# Substitutions in a helical minibinder against S-adenosylmethionine decarboxylase

Target, a bacterial S-adenosylmethionine decarboxylase proenzyme: MRSLGHQIVAEFYGCDKALLNDVAYIRNHMLEAAVKSGATIVTETFHHFSPHGVSGAVIIAESHLAIHTWPEYGYAAVDLFTCGDSVSAETGFNHLREALVAGHVSTMEVHRGQIDMMSVAEDKQPAMKLAMG

Starting minibinder, 73 residues: GSYFDYLMEILDAAVKDPGLSDRDIVMFLTDGFSLIDDPDELRYVYEKFKNYISEESRKAIEKIYEAFMKLLQ

Co-folded model of the target and the binder:
């Protein structure tokens, strides 16, 4: 049974601090991750916070990729949400893992709208807990 | 519904937490925007919370909001 969406939430530690503070580098690799995933890019926006940090999003058909960096800690929070079987969140994640030169990565996978799961009583959707994180 | 109300409670707590920086709040608002599939609700969240952060961060959030709004339109 397919799910409506697949989300990889990733914590990247020990990243290259200069790369995390380079908005052009982050933008280019986020766009490349979207393309390699097989996604159709709708729009994108990226912002550099002086003196450190980048926040941005790539909007793809019916979903998105997002990134927020803390170069001062070598840390990035990444969210890759994809819909459908033709778009691979894992492929996008692997590209970013290589591009950010992370020493350690922690991931959580969430499958949104699993039909089997929707027929079972559930407490809260995982996305609400991730929004707190 | 109650899902939207729950999200509003989380965002309200985040923007009022003195331990969170503007960049933390930008991340939480981005996550909140990504979870909303109704353009009226998305606009409401943006208008309600945009003033809790600095002008620099507000400009970033405006562009992120506009990007997500394109997805819903």
């Amino acid at each position: 049974m397919r799910s409506l969406g697949h989300q990889i939430v990733a914590e990247f530690y020990g990243c290259d601090k200069a790369l995390l503070n380079d908005v052009a580098y982050i933008r280019n690799h986020m766009l490349e991750a979207a393309v390699k995933s097989g996604a159709t890019i709708v729009t994108e926006t990226f912002h550099h916070f002086s003196p450190h940090g980048v926040s941005g999003a790539v909007i793809i058909a019916e979903s998105h990729l997002a990134i927020h960096t803390w170069p001062e800690y070598g840390y990035a929070a990444v969210d890759l949400f994809t819909c459908g079987d033709s778009v691979s969140a894992e492929t996008g994640f692997n590209h970013l893992r290589e591009a950010l030169v992370a020493g350690h990565v922690s991931t959580m996978e969430v499958h949104r709208g699993q039909i089997d799961m929707m027929s079972v009583a559930e407490d809260k959707q995982p996305a609400m807990k991730l929004a707190m994180g | 519904g109650s899902y939207f109300d729950y999200l509003m409670e989380i965002l309200d707590a985040a923007v009022k937490d003195p331990g969170l920086s503007d960049r933390d709040i930008v991340m939480f608002l981005t996550d909140g925007f990504s979870l909303i599939d109704d353009p009226d609700e998305l606009r409401y969240v943006y208008e309600k919370f945009k003033n809790y952060i600095s002008e620099e961060s507000r400009k970033a959030i405006e562009k992120i909001y506009e990007a997500f709004m394109k997805l819903l339109q």

The site lay mainly on the target's β-strands and neighbouring loops, which the binder met with its second and fourth helices. At one end, the target presented the aromatic rings of Phe49, His68 and Trp70, with acidic Glu72 and Asp79 nearby. Further along lay its Thr43, Thr45, Ile59 and His64.

All structures here were modelled, and every effect on binding came from a computed assessment of the interface rather than from an experiment. Each mutant was made from the running best, initially the starting design, and compared with it.

## M27S

The substitution M27S, in the binder's second helix, was predicted to be severely damaging. Met27 had rested against the target's His68 and Trp70, whereas the serine mutant could not be placed on the target with confidence. Methionine is long and flexible, and its sulfur interacts well with aromatic rings. Serine is short and polar, so it probably left those rings without a partner. The starting design remained the running best.

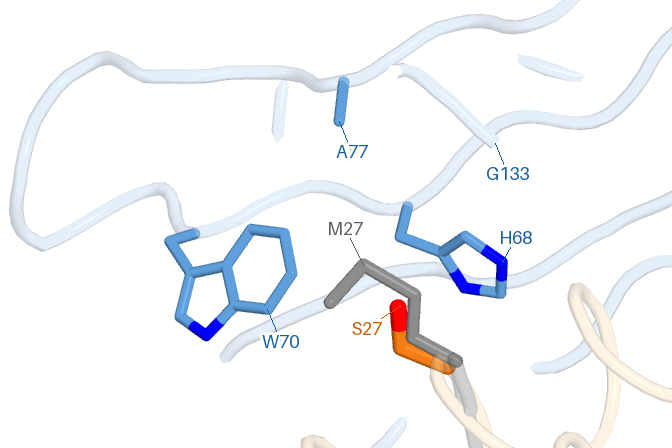
M27S beside the target's His68 and Trp70, with the old side chain in gray, the new one in orange and target residues in blue. In every panel, a dashed line is a polar contact in that particular model; some don't hold up in repeat predictions, and the text doesn't count them.

## K59E

With K59E, in the fourth helix, the mutant ranked higher and became the running best. Neither lysine nor glutamate kept a steady contact with the target, and the differences appeared elsewhere. The binder's Arg23 gained packing against the target's His52. The binder's Ser57 replaced its Glu56 against the target's Phe49, and Glu56 also lost a hydrogen bond to the backbone of the target's Ser50. The charge reversal may have altered how the helix settled, but the contacts offered no clear explanation.

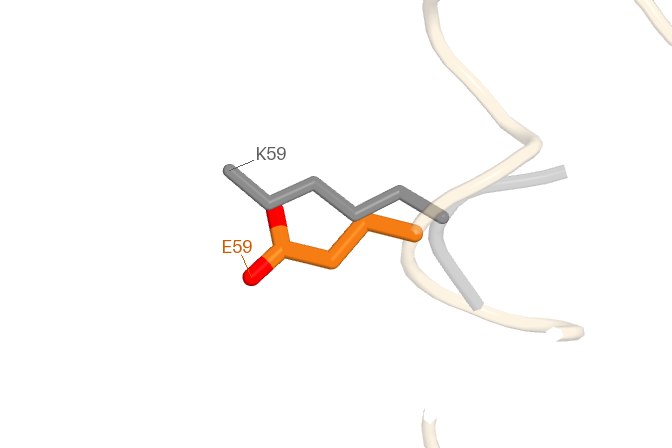
K59E, with no target residue near enough to be drawn.

## I61V

Shortening a fourth-helix side chain with I61V was predicted to diminish binding sharply. Neither residue touched the target consistently, yet the pose shifted. The binder's Val26 and Ser57 left the target's Phe49, and its Arg23 stopped packing against the target's His52. New hydrogen bonds, from the binder's Thr30 and Glu56 to the target's His68 and His47 respectively, evidently did not compensate. Ile61 may have supported the binder's own helical packing, in which case losing even a methylene group could have moved the binding face. It was retained.

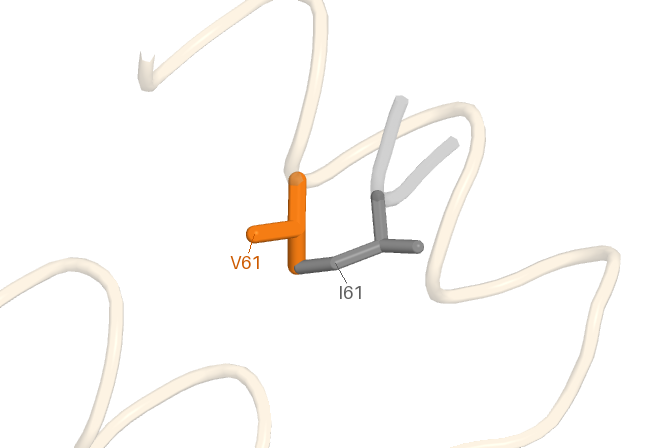
I61V, shown without target residues because none lies close enough.

## I64M

The fourth-helix substitution I64M was predicted to be advantageous. Ile64 had packed against the target's Thr45, and methionine kept that contact while reaching on to the target's Gly56 and Ala57. Such small residues leave a strand surface exposed, and a long, unbranched side chain can lie along it. The gain plausibly came from covering more of this shallow patch. Met64 joined Glu59 in the running best.

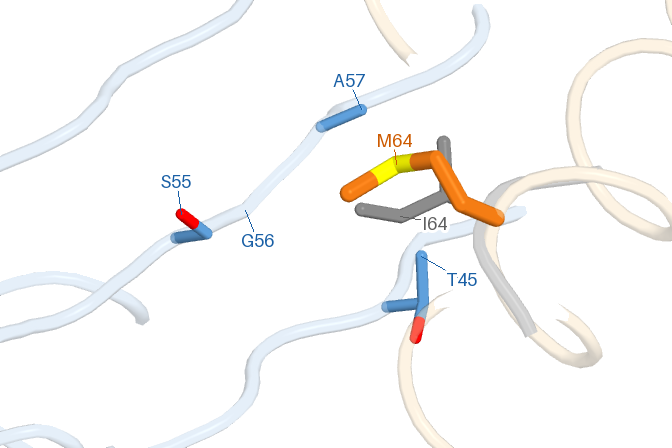
I64M near the target's Thr45, Ser55, Gly56 and Ala57.

## L71Y

The L71Y mutant, altered near the end of the fourth helix, ranked far lower. Leu71 had fitted against the target's Ile59, Glu62 and Ser63. Tyrosine kept the contacts with Ile59 and Glu62 and formed a hydrogen bond to the Glu62 backbone, but lost Ser63. The broad, rigid ring probably suited this space less well than leucine did, and an added hydrogen bond is no guarantee of a better interface. Leucine stayed.

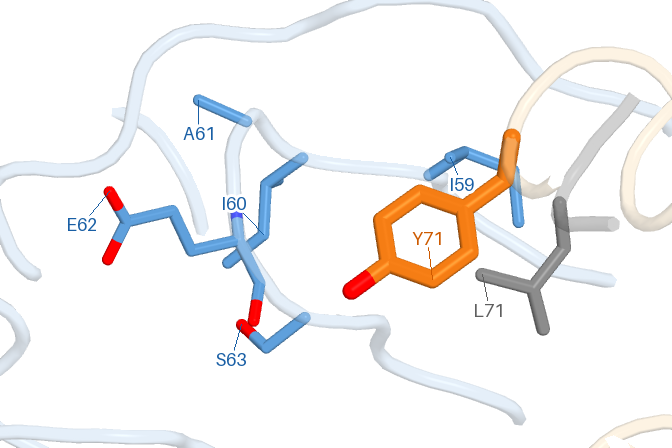
L71Y beside the target's Ile59, Glu62 and Ser63.

## D31Q

In the second helix, D31Q was predicted to be tolerated, with essentially no change in binding. The binder's Asp31 had sat close to the target's Asp79, bringing like charges together. Neutral glutamine removed that pairing but made no steady contact of its own. Relieving the apparent repulsion was therefore not enough to help, and the running best was unchanged.

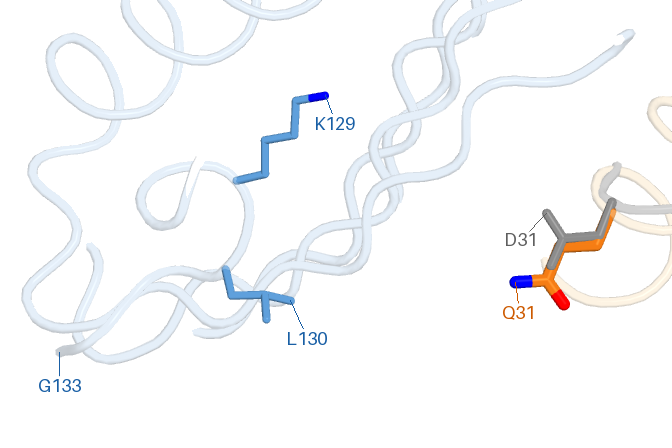
D31Q, with the target's Lys129, Leu130 and Gly133 nearby.

## L71I

Exchanging leucine for its isomer in L71I was predicted to diminish binding. Isoleucine still met the target's Ile59, but the contacts with its Glu62 and Ser63 disappeared and the pose shifted. The two side chains are equal in size and similarly hydrophobic, although isoleucine branches closer to the backbone. As with tyrosine, the result suggested that shape mattered at this position, and Leu71 was kept.

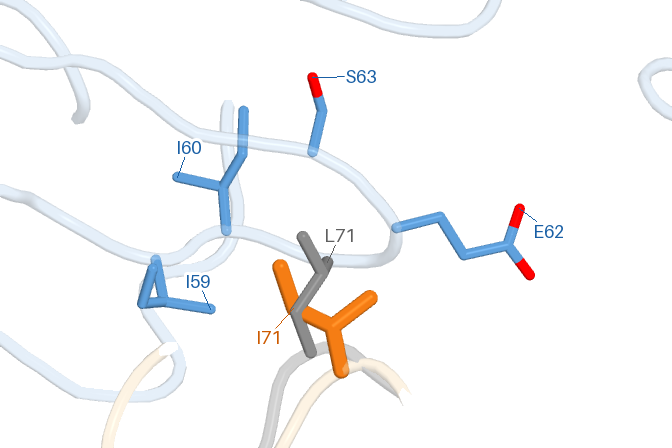
L71I next to the target's Ile59, Ile60, Glu62 and Ser63.

## F68Y

Adding a hydroxyl group in the fourth helix with F68Y was predicted to be highly damaging. Both rings packed against the target's Ala57, Ile59 and His64, but the tyrosine mutant adopted a shifted pose. The binder's Thr30 lost its packing against the target's His68, which instead formed a hydrogen bond with the binder's Asp31. A hydroxyl needs both room and a polar partner, and this largely nonpolar patch may have supplied neither. The substitution was discarded.

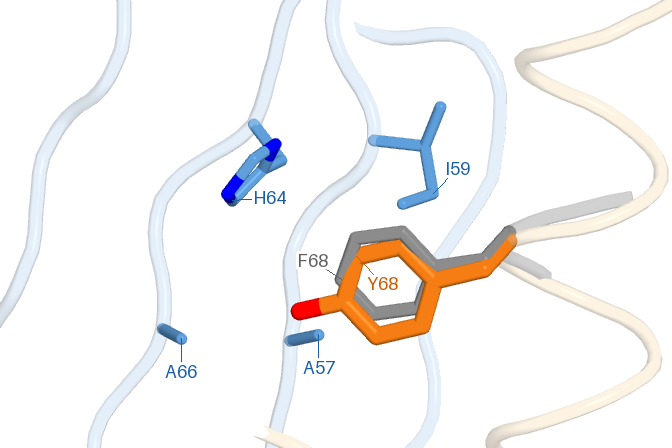
F68Y among the target's Ala57, Ile59, His64 and Ala66.

## L71F

The L71F mutant ranked much lower than the running best. Like leucine, phenylalanine touched the target's Ile59, Glu62 and Ser63, but it did so in a shifted pose, with the binder's Tyr3 and Leu35 newly meeting the target's Ile115 and Arg112 respectively. Since phenylalanine has no hydroxyl, that group was unlikely to have been the whole problem in L71Y. Bulk and shape offered a reading consistent with tyrosine, isoleucine and phenylalanine alike, and leucine again stayed.

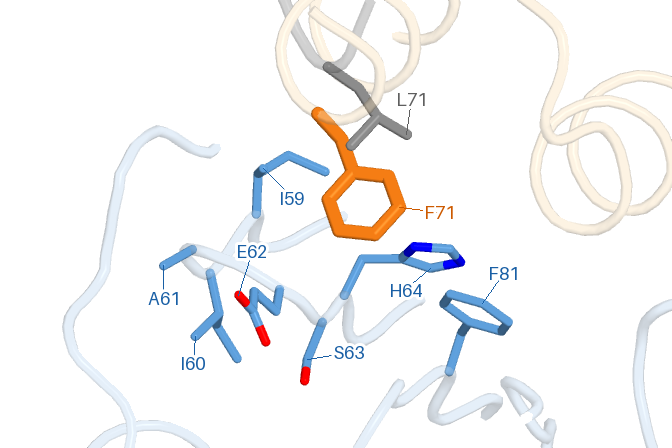
L71F with the target's Ile59, Glu62, Ser63, His64 and Phe81.

## Y3L

The first-helix substitution Y3L was predicted to leave binding about the same. Tyr3 had leaned against the target's Pro126, near the target's C-terminus, while leucine found no lasting partner. Aromatic rings often stack well on proline, but this peripheral contact appeared to contribute little. The mutant was not carried forward.

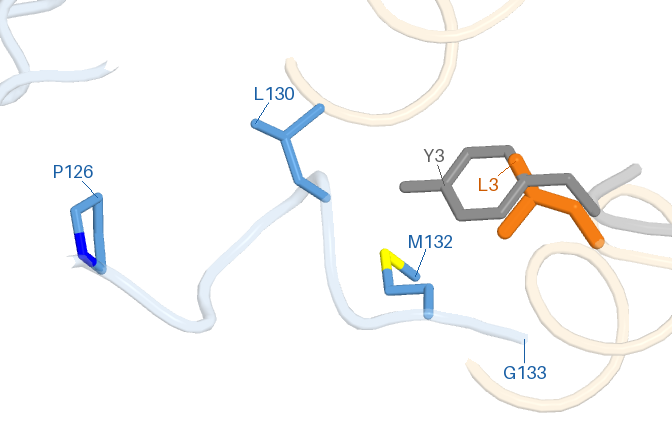
Y3L near the target's Pro126, Leu130 and Met132.

## D31R, D37N and K63G

Together, D31R, D37N and K63G were predicted to boost binding, and all three entered the running best. In the second helix, Arg31 replaced the like-charge pairing with a salt bridge to the target's Asp79. Position 37, in a binder loop, had no steady target contact as either aspartate or asparagine. In the fourth helix, Lys63 had packed against the target's Thr45, which glycine only grazed. Meanwhile the binder's Ala67 gained contact with Thr45, and its Ala60 with the target's Phe49.

The salt bridge was an appealing explanation, since an attractive charge might help where neutral Gln31 had not. Removing the lysine side chain might equally have let the helix settle closer. None of the three substitutions was tested alone, so the gain belonged to the set.

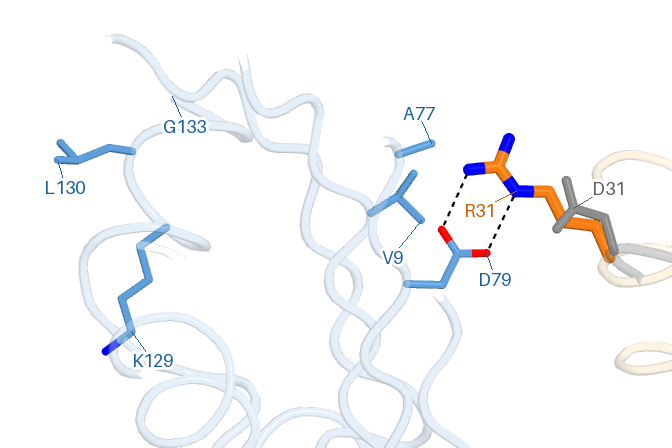
D31R with the target's Val9, Ala77, Asp79 and Lys129.

## A60K, F68Q and L71K

The combination of A60K, F68Q and L71K was predicted to be very damaging, and no reliable bound arrangement emerged. In the running best, Ala60 lay against the target's His47 and Phe49, Phe68 against its Ile59 and His64, and Leu71 against its Ile59, Glu62 and Ser63. The mutant made all these nonpolar positions on the fourth helix polar or charged. Burying such groups costs them their bound water, which probably disfavoured the whole face, although individual contributions could not be separated. The set was rejected.

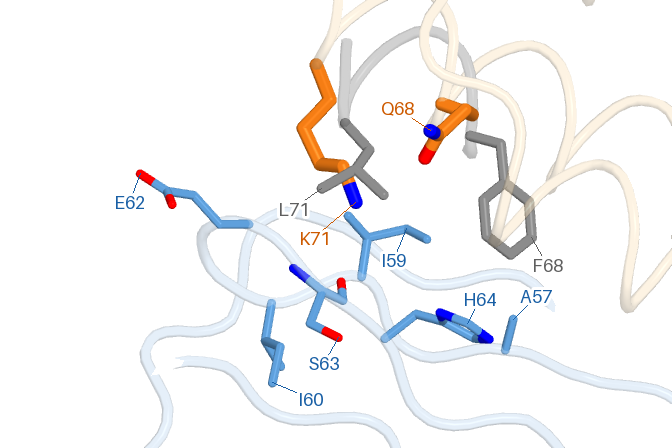
L71K and F68Q near the target's Ile59, Glu62, Ser63 and His64, with the mutant laid onto the earlier design's pose.

## E59Y, A60L and F68S

A mutant carrying E59Y, A60L and F68S, all in the fourth helix, ranked far lower. Glu59 had only brushed the target's His47, and tyrosine made no steady contact. Leu60 lay against the target's Thr45, Ser55, Gly56 and Ala57, away from the His47 and Phe49 that alanine had met. Ser68 lost the target's Ile59 and scarcely reached its His64.

The pose shifted, and the binder's Arg23, Ser57 and Met64 lost packing against the target's His52, Phe49 and Ser55 respectively. New contacts, including a salt bridge from the binder's Arg31 to the target's Glu11, did not rescue it. Crowding at position 60 and a gap at position 68 may both have contributed, and none of the substitutions was kept.

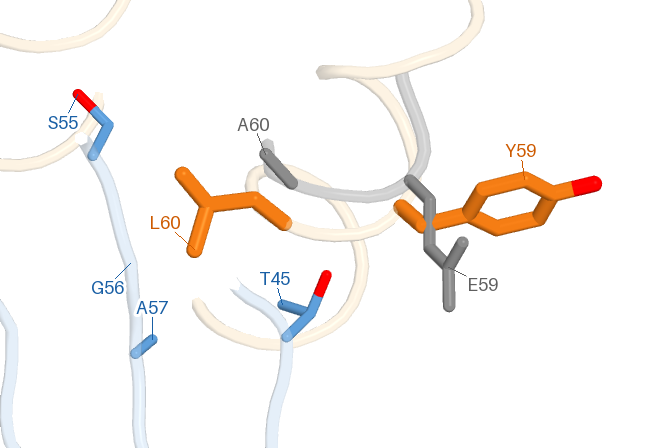
A60L and E59Y with the target's Thr45, Ser55, Gly56 and Ala57, the old binder being laid onto the new pose.

## A60D

On its own, A60D was predicted to diminish binding drastically. Alanine's methyl group had nestled against the target's His47 and Phe49, whereas the aspartate mutant had no dependable pose. A carboxylate pressed against a phenyl ring would be both crowded and poorly hydrated. The mutants containing Lys60 or Leu60 had also fared badly, which was consistent with a need for a small side chain, though only this mutant isolated the position. Ala60 was retained.

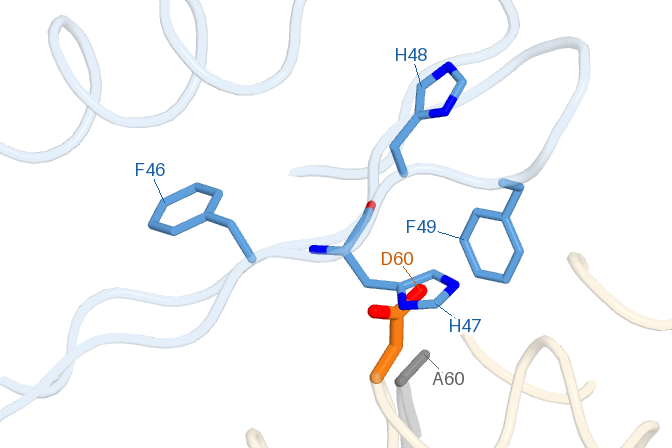
A60D beside the target's His47 and Phe49, with the mutant laid onto the earlier design's pose.

## S34L

The second-helix substitution S34L was predicted to be damaging. Ser34 had made only glancing contact with the target's His64 and Phe81, and leucine packed against both. Added hydrophobic contact often helps, so the contacts alone did not explain the loss. The larger side chain may have been a strained fit, and the running best kept serine.

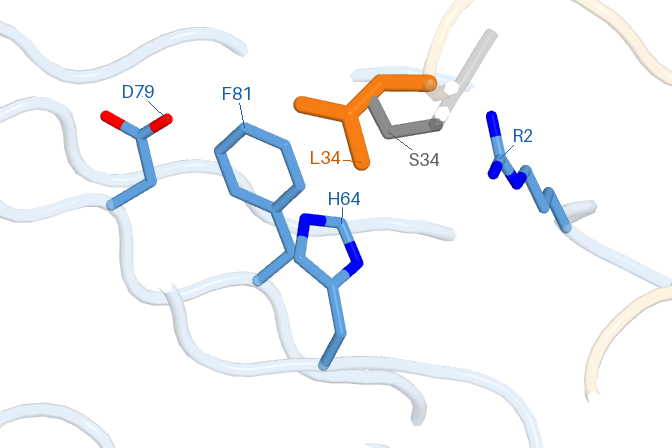
S34L near the target's His64, Asp79 and Phe81.

## R23P

The R23P mutant, altered near the start of the second helix, ranked about level with the running best and was not adopted. Arg23 had packed against the target's Phe49, His52 and Trp70, with a hydrogen bond to the His52 backbone and a salt bridge to the target's Glu72. Proline kept only the packing against Phe49 and Trp70.

Elsewhere, the binder's Asp24 and Glu56 gained hydrogen bonds to the target's Trp70 and Ser50 backbone respectively, while its Ser57 and Ala67 lost contact with the target's Phe49 and Thr45. Proline is often accommodated in the first turn of a helix, and the new bonds may have offset the losses.

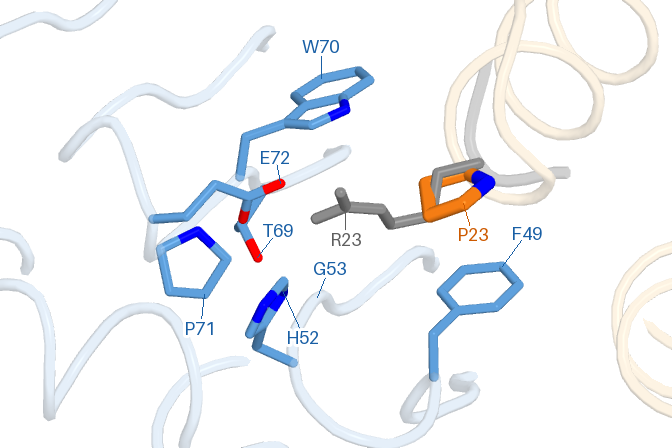
R23P among the target's Phe49, His52, Trp70 and Glu72.

## The final design

The overall best carried D31R, D37N, K59E, K63G and I64M. It ranked far higher than the starting design, and its interface was predicted with confidence.

Final sequence: GSYFDYLMEILDAAVKDPGLSDRDIVMFLTRGFSLINDPDELRYVYEKFKNYISEESREAIEGMYEAFMKLLQ

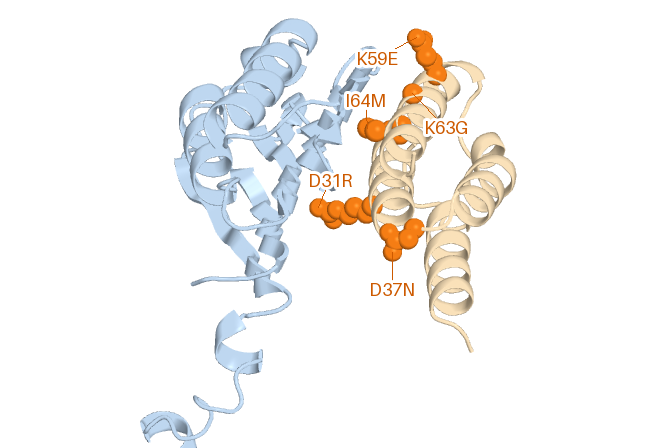
The final complex, with the target in pale blue, the binder in pale orange and side chains that differ from the start as orange spheres.

## What this target wants from a binder

The predictions favoured closely fitted nonpolar side chains. On the binder's second helix, Met27 covered the target's His68 and Trp70, flanked by the binder's Val26 and Thr30. The fourth helix did best with a small alanine at position 60 against the target's His47 and Phe49, and a flexible methionine at 64 over its Gly56 and Ala57. Phenylalanine at 68 and leucine at 71 were the preferred partners for the patch around the target's Ile59. The binder's Ile61 also mattered, despite making no steady target contact.

Charge played a less certain part. Glu59 was favoured in the binder for unclear reasons, and Arg31 opposite the target's Asp79 was favoured only as part of a set with Asn37 and Gly63. The salt bridge from the binder's Arg23 appeared replaceable, as did the peripheral contact of its Tyr3.

The predictions argued against serine at binder position 27, valine at 61, charge and probably bulk at 60, a hydroxyl on the ring at 68, aromatic or β-branched residues at 71, and leucine at 34. Extra contacts and hydrogen bonds did not by themselves raise a mutant's rank, and every mutant whose pose shifted ranked lower.